An aspartate on a helix, with a histidine and several hydrophobic residues around it, marks the binding site on this target, the methylated-DNA--[protein]-cysteine S-methyltransferase from Murdochiella.

Target sequence: MKTNQRDSISAYTIIERFYPSPLGLLRMTFDENALLGLSFDEPFPDALPTDNLISSGHSMEEHFSEKCSLSPKSSLYDMVRSQPEPPMFQETKRWLDLYFSGQQPDFIPSFRVTSTPFRHLVYDILLNIPYGQTKTYGDIAHELAKFLHRPTMSAQAVGNAVAHNPILLLIPCHRVVGAKGALTGYAGGLKRKARLLAWERRWKER

Starting nanobody (VHH) sequence: EVQLVESGGGVVQPGGSLRLSCVASRIDFGIPNMAWYRQTPGNQRDWLATINVLGDTKYADSVKGRFTVSRDNAKNTVYLQMNSLRPEDTALYYCRDQLYGYWGQGTLVTVSS

Folding the sequences together gives this model.
């Protein structure tokens, strides 16, 4: 009878929230149990219109919950305010607050990545790159080759996996660089990558 | 399909030791990044430790020096060795497949005289 996973509301309920950060607006996506995505919400990072911040730059729930004076219609406001917030939103927000205050948080929000097995191995390695440190695509390829008992592994394949990271910051793909520290790509843009690396170096000494 | 089963919980006196196990089934490349969490009544689950496929570990400050995570890939098992236990360590302990997001059902640890 019951395919409980198919009957679960979590299989059909994806929630979006926005977090204003020093590097621009972050989009967070969740289900009932986990953070699913964390990315910069800027199709045009340096040209984000002010209208998007007012009318549609945020999720409907985050817009209403953050700006109660912006939603004077009491019935709609009450309906939005009565919806339960996902636990992952508060957990992720707390992580981001600490990260952007200059700390490596001493906890890990609950998240889930749906991707290929190879990409999961790459992300596994990324998660352990220490705050304020980097690895090269070649370093990661070398480590994976040793783990998989292969003589070599493609750094380009590693780079492709890194580029598809769905949960920026938490899975720290910004800490992966090319030879001699080259900044070759980042889903949030190279300017943000450079700022994130400089930010972490500044606070690492503390 | 993937199942995580914790075991090894029980009652122990303050200062004692306990080793928890988490057995994973039906996985592709052995156990991936695995984490231990704990939960007390009325509170969120707290992250304690992580071990990745390469054997690299990370620990929450609250357990550094007292808890050790390890893995046995041949048995698809991750362990949490808990030493110098305190009454504050009383909790339901969970293992989690950190990237795939699967949870075990938990094993209870009680630290009391």
């Amino acid at each position: 009878m019951k395919t409980n996973q198919r009957d679960s509301i979590s299989a059909y309920t994806i929630i979006e929230r926005f977090y204003p950060s020093p590097l621009g607006l972050l989009r967070m996506t969740f289900d009932e149990n986990a953070l699913l995505g964390l990315s910069f919400d800027e199709p045009f990072p340096d040209a984000l219109p002010t209208d998007n911040l007012i009318s549609s730059g945020h999720s409907m729930e985050e817009h209403f919950s953050e700006k109660c004076s912006l939603s004077p219609k009491s019935s709609l406001y009450d309906m939005v305010r009565s919806q339960p917030e996902p636990p992952m939103f508060q957990e992720t927000k707390r992580w981001l607050d600490l990260y952007f205050s200059g700390q490596q948080p001493d906890f890990i929000p609950s998240f889930r990545v749906t991707s290929t097995p190879f990409r999961h191995l790459v992300y596994d390695i990324l998660l352990n790159i220490p705050y304020g440190q980097t690895k090269t695509y070649g370093d990661i390829a070398h480590e994976l080759a040793k783990f998989l008992h292969r003589p070599t592994m493609s750094a380009q394949a590693v780079g492709n996996a890194v580029a598809h990271n769905p949960i920026l910051l938490l899975i720290p793909c910004h800490r992966v660089v090319g030879a001699k520290g080259a900044l070759t790509g980042y889903a949030g843009g190279l300017k943000r990558k450079a700022r994130l690396l400089a930010w972490e170096r500044r606070w690492k000494e503390r | 399909e993937v199942q995580l089963v914790e075991s090894g919980g029980g009652v122990v006196q303050p200062g004692g030791s306990l080793r928890l196990s988490c057995v994973a089934s039906r996985i592709d490349f052995g156990i991936p990044n695995m984490a231990w969490y704990r939960q007390t009544p009325g509170n969120q689950r707290d992250w304690l430790a992580t071990i990745n496929v390469l054997g690299d570990t990370k620990y929450a400050d609250s357990v550094k020096g007292r808890f050790t995570v390890s893995r046995d890939n041949a048995k698809n098992t991750v362990y949490l060795q808990m030493n110098s236990l305190r009454p504050e360590d009383t909790a339901l302990y969970y293992c989690r497949d950190q990237l795939y997001g699967y949870w075990g059902q938990g094993t209870l640890v009680t630290v009391s005289s």

All structures here are modeled, and every effect on binding is a prediction drawn from them, not a measurement. Numbering runs sequentially along each chain, without an antibody scheme.

The aspartate is D124. At the start, the binder reaches it with all three loops, through N33 in CDR1, V53 in CDR2 and L99 in CDR3, while framework W47 lies against target D106, F107 and I108.

## Design 1: Y100R

When Y to R at position 100 is applied, predicted binding strengthens. The CDR3 tyrosine only rests against target H120, whereas arginine keeps that contact and adds a hydrogen bond, a plausible source of the gain. Binder D28 also meets target P117, and N33 gains a bond to the backbone of target D124 as V53 loses its bond to that residue. This design becomes the parent sequence.

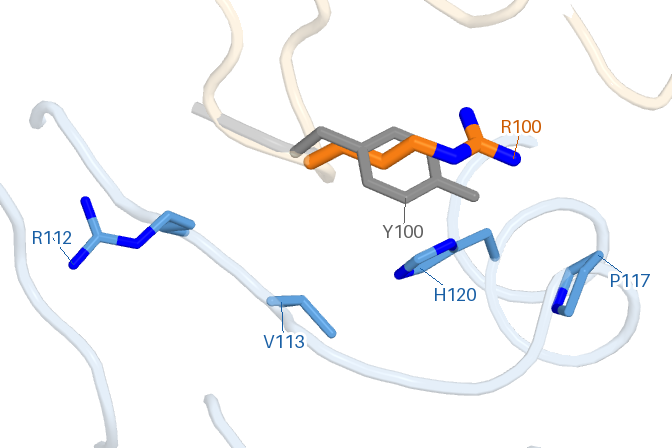
Y to R at position 100, with the old side chain gray, the new one orange and target R112, V113, P117 and H120 blue. In every panel, a dashed line is a polar contact in that particular model; the discussion ignores those that don't recur across predictions.

## Design 2: V53I

Under V to I at position 53, modeled binding is essentially unaffected. Both side chains touch target D124, I125 and F147, so the extra carbon finds no new partner. The parent sequence keeps valine.

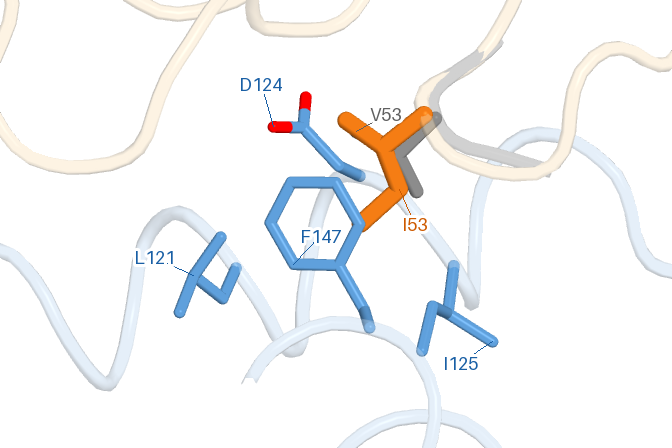
V to I at position 53, beside target L121, D124, I125 and F147.

## Design 3: N33Y

Computed against the parent sequence, N to Y at position 33 is negative for binding. Asparagine hydrogen-bonds to target D124 through both its side chain and its backbone. Tyrosine keeps only the backbone bond, while reaching target L127 and bonding to N128. The new contacts apparently cannot replace the close polar fit, and N33 stays.

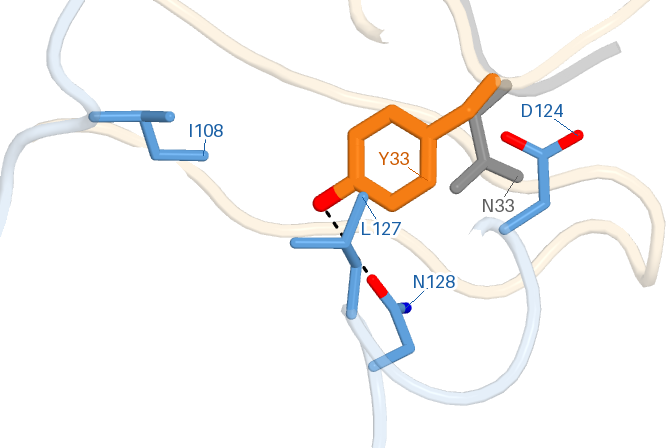
N to Y at position 33, near target D124, L127 and N128.

## Design 4: L99K

Predicted affinity for the variant with L to K at position 99 goes down sharply. Leucine sits in a largely hydrophobic pocket of target F111, V113, H120, Y123, D124 and L127. Lysine keeps the backbone bond to V113 and forms a salt bridge with D124, but no longer packs against V113. Burying its charge probably costs more than the salt bridge returns, and the substitution is dropped.

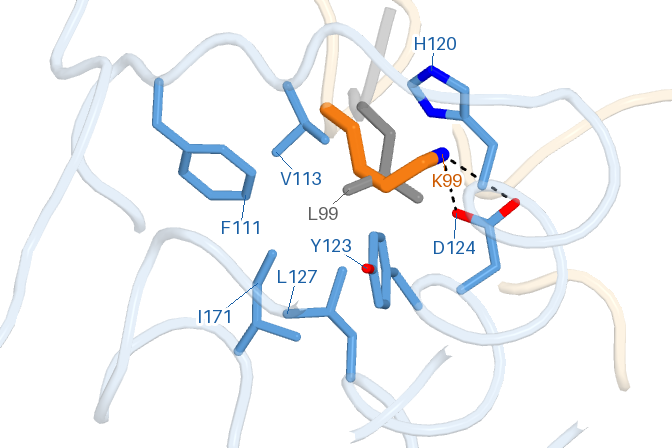
L to K at position 99, among target F111, V113, Y123 and D124.

## Design 5: Y59N

When Y to N at position 59 is applied, predicted binding persists about unchanged. Neither residue makes a lasting target contact from this part of CDR2, and a new contact between binder Q98 and target L127 brings no evident benefit. Y59 stays.

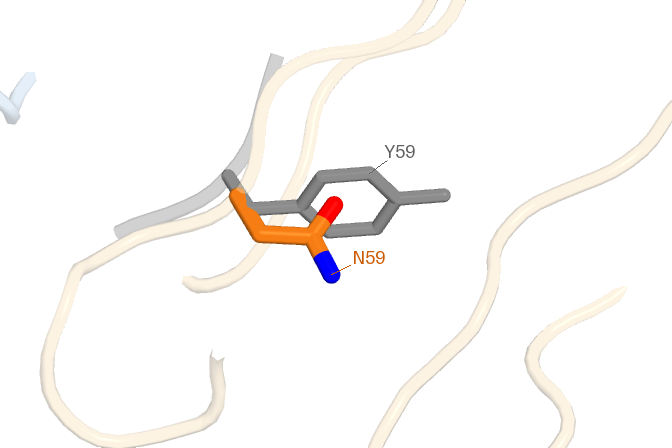
Y to N at position 59, with no target residue near enough to show.

## Design 6: N33K

Under N to K at position 33, modeled binding is far worse. Lysine might seem a natural partner for target D124, but the complex cannot be placed reliably, so there are no new contacts to interpret. As with tyrosine, losing asparagine's short hydrogen-bonding side chain may be the cause. The parent sequence stands.

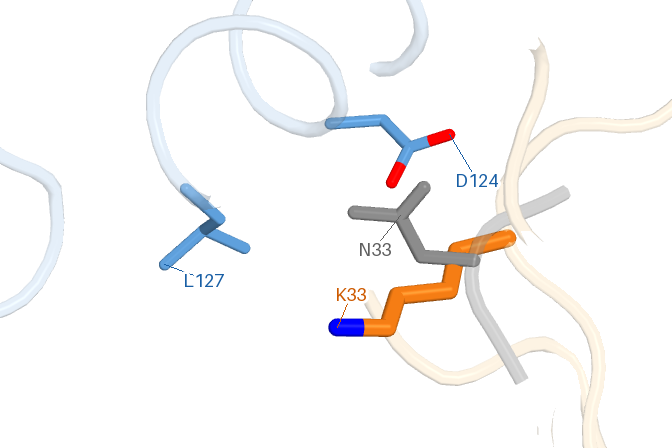
N to K at position 33, with target D124 and L127.

## Design 7: F29I

Computed against the parent sequence, F to I at position 29 is roughly flat for binding. This CDR1 residue keeps target P117 and L121 but gives up F147 and L148. With small gains and losses elsewhere, the ring's longer reach appears dispensable. F29 is retained.

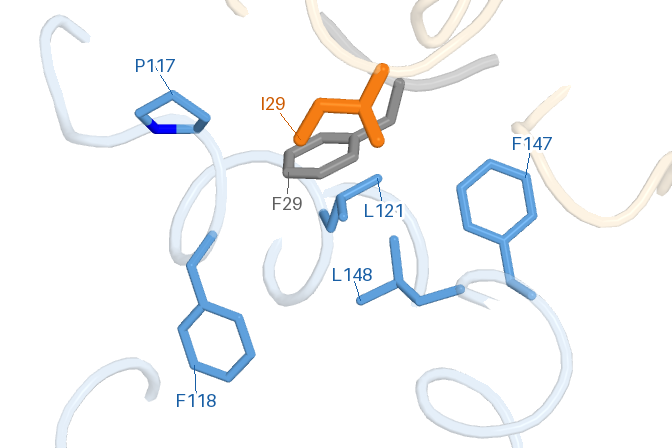
F to I at position 29, facing target P117, L121, F147 and L148.

## Design 8: L99M

Predicted affinity with L to M at position 99 stays about the same. Methionine occupies the same pocket and preserves the backbone bond, trading packing against target V113 for I171. One flexible hydrophobic side chain seems to serve as well as the other, and the parent sequence is unchanged.

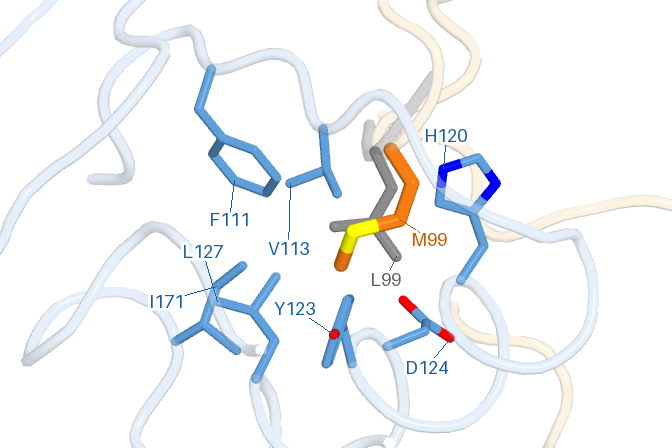
L to M at position 99, among target F111, V113, L127 and I171.

## Design 9: L99F

When L to F at position 99 is applied, the hold on the target is expected to strengthen. Phenylalanine touches the same residues as leucine and keeps the backbone bond to target V113. Its larger, rigid ring may fill the space among target F111, H120 and Y123 more completely.

CDR2 also adjusts: N52 moves from target N128 to D124, V53 regains its backbone bond to D124, and L54 meets target F147. The CDR1 contacts gained in design 1 disappear. F99 joins R100 in the parent sequence.

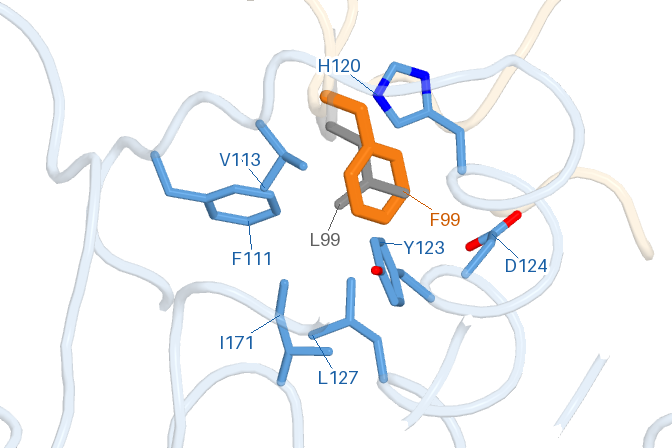
L to F at position 99, among target F111, V113, H120 and Y123.

## Design 10: N52K

Under N to K at position 52, predicted binding is much worse. Asparagine lies against target D124, while the lysine variant yields no dependable binding geometry. A long side chain may not fit here despite its complementary charge, though no contacts confirm this. N52 stays.

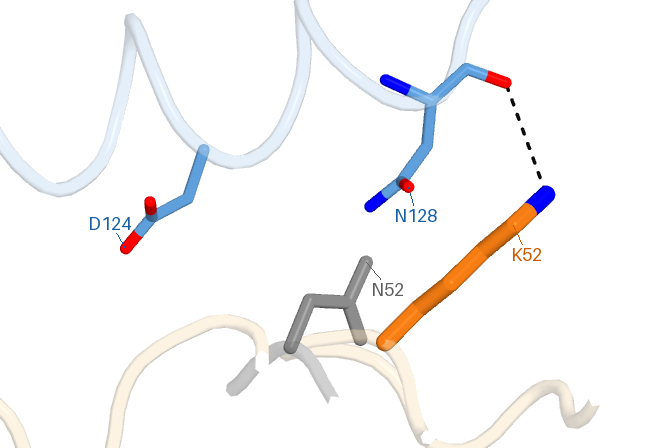
N to K at position 52, with target D124 and N128.

## Design 11: G101S

Computed against the parent sequence, G to S at position 101 is strongly negative for binding. This CDR3 glycine makes a backbone-to-backbone hydrogen bond with target D7. Serine loses it and only grazes target A34, F111 and R112. The loop may need glycine's small size or backbone freedom, and the substitution is not kept.

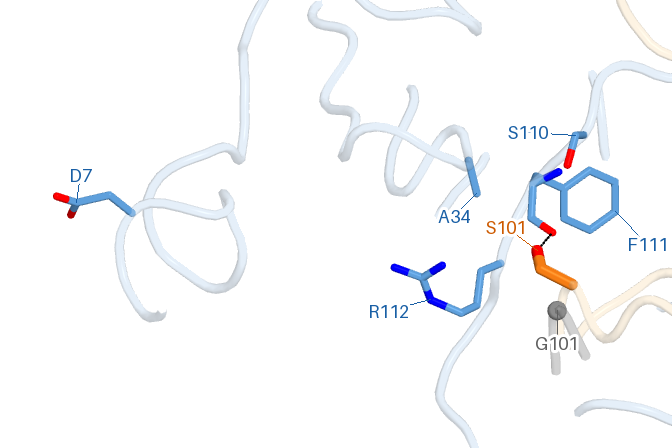
G to S at position 101, near target D7, A34, F111 and R112.

## Design 12: G101D

Predicted affinity with G to D at position 101 falls steeply. Aspartate forms a salt bridge with target R112, but the bond to D7 is lost and the binder shifts, parting its Q44 from target P87 and its L54 from target F147. The charge pair apparently cannot offset that disturbance. Glycine remains.

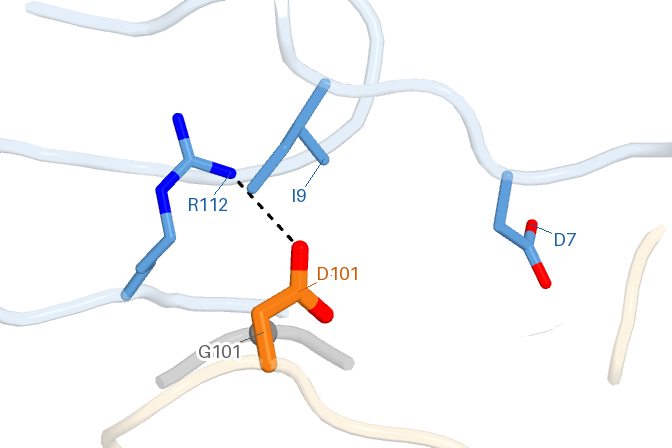
G to D at position 101, near target D7, I9 and R112.

## Design 13: R26K

When R to K at position 26 is applied, modeled binding holds about level. The substitution conserves charge at a CDR1 position where neither side chain consistently reaches the target. The parent sequence keeps R26.

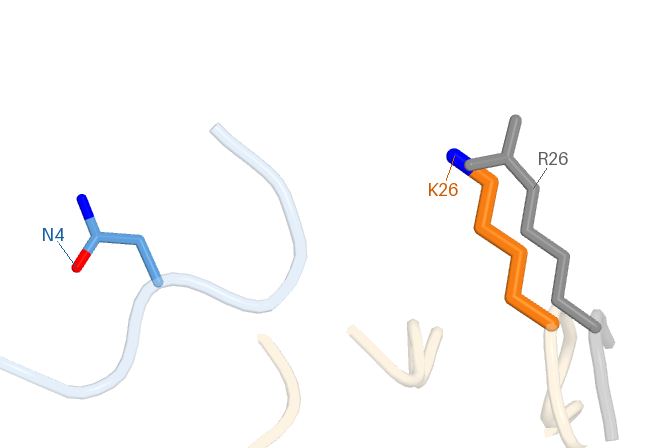
R to K at position 26, with target N4.

## Design 14: N52Y

Under N to Y at position 52, computed binding is worse. Tyrosine lies against target N128 instead of D124, and hydrogen bonds from binder V53 to target D124 and binder K58 to target L127 are lost, although CDR1 gains contacts. Together with the lysine result, this suggests that bulk here unsettles CDR2. N52 is retained.

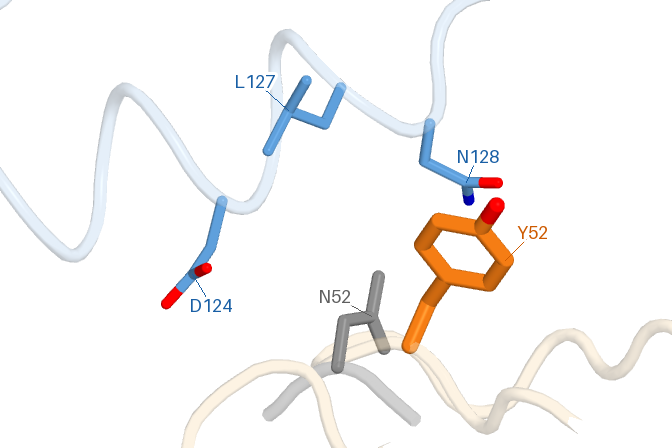
N to Y at position 52, beside target D124, L127 and N128.

## Design 15: R96W

Computed against the parent sequence, R to W at position 96 is negative for binding. The CDR3 arginine forms a salt bridge with target D7 and a hydrogen bond to the backbone of F111. Tryptophan replaces both with packing against target A34 and S110. New bonds from binder Y37 to the target backbone at I108 and S110 seem insufficient compensation, and R96 stays.

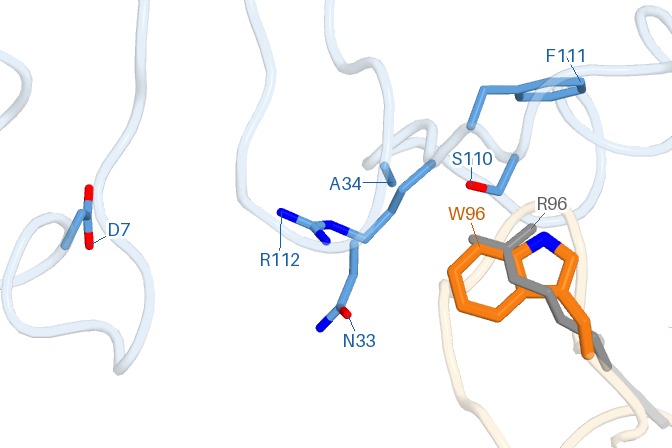
R to W at position 96, near target D7, A34, S110 and F111.

## Design 16: G101A

Predicted affinity with G to A at position 101 drops by a large margin. Alanine touches target R112 but, like serine and aspartate, loses the backbone bond to D7. Even a methyl group appears to be too much here, so the parent sequence keeps glycine.

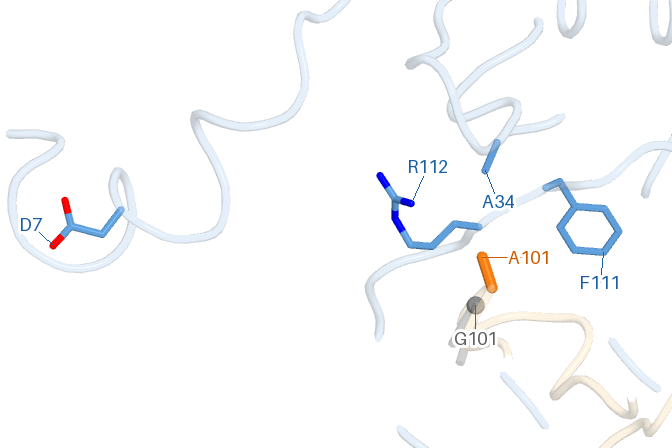
G to A at position 101, near target D7, A34, F111 and R112.

## Design 17: V53F

When V to F at position 53 is applied, binding is predicted to strengthen. Phenylalanine keeps valine's contacts with target L121, D124 and F147, including the backbone bond to D124, and adds I125. Binder F29 also gains target L121. The ring probably covers this hydrophobic patch more fully than valine, or than isoleucine does in an earlier parent sequence. F53 is carried forward.

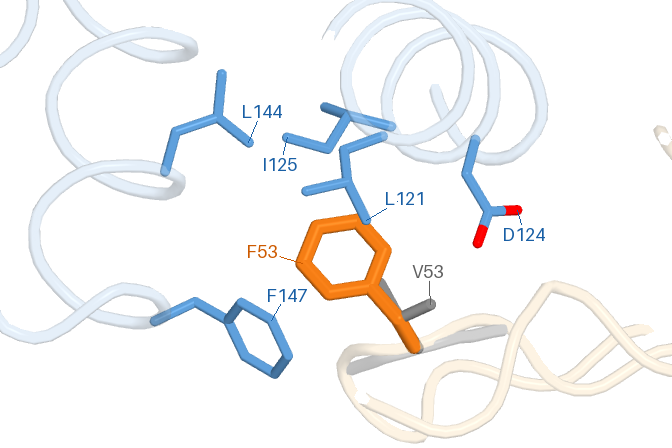
V to F at position 53, against target L121, D124, I125 and F147.

## Design 18: L54S

Under L to S at position 54, modeled binding is worse. The CDR2 leucine rests on target F147, whereas serine only brushes E143, and binder N33 loses its packing against target D124. A small polar residue likely leaves the F147 ring less well covered. L54 stays.

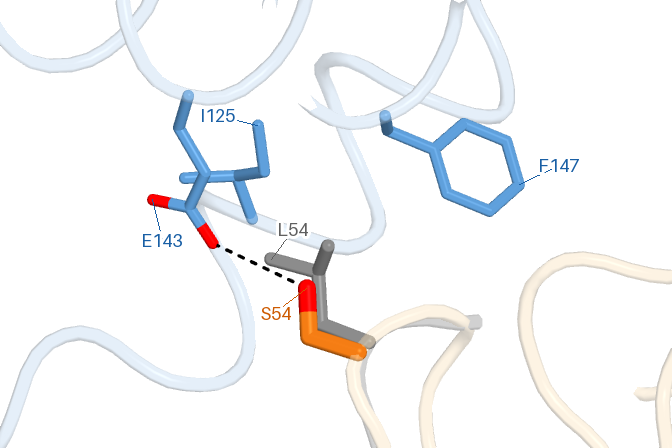
L to S at position 54, near target I125, E143 and F147.

## What the target wants

The best design overall is design 17, which combines V to F at position 53, L to F at position 99 and Y to R at position 100. Its predicted binding is far better than that of the start, and its interface is modeled with confidence.

Final sequence: EVQLVESGGGVVQPGGSLRLSCVASRIDFGIPNMAWYRQTPGNQRDWLATINFLGDTKYADSVKGRFTVSRDNAKNTVYLQMNSLRPEDTALYYCRDQFRGYWGQGTLVTVSS

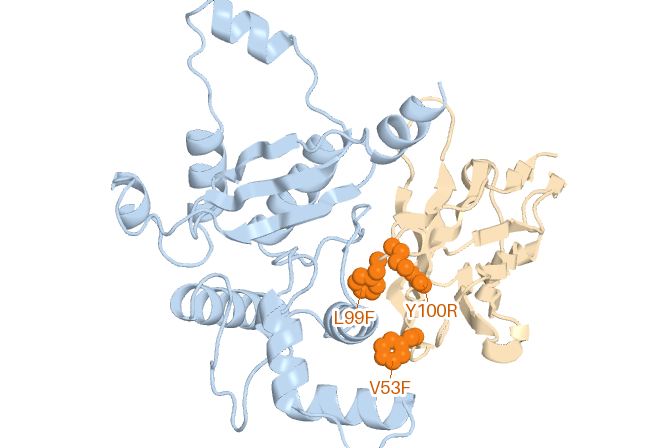
The final complex, with the target pale blue, the binder pale orange and the side chains that differ from the start as orange spheres.

The predictions favor aromatic packing around a compact polar center. On the binder, that means phenylalanine at 99 for the pocket lined by target F111 and Y123, and phenylalanine at 53 with leucine at 54 for the patch around target F147. Asparagines at binder positions 33 and 52 suit target D124. In CDR3, the models prefer arginine at 96 and 100 for polar contacts and glycine at 101. Binder W47 and K58 also sit in the interface but are untested, while positions 26, 29 and 59 each tolerate the one substitution tried.

The predictions disfavor lysine or tyrosine at 33 and 52, a buried charge at 99, tryptophan at 96, a small polar residue at 54 and every side chain tried at 101. A new salt bridge is not enough at this site: those formed at 99 and 101 both accompany large predicted losses.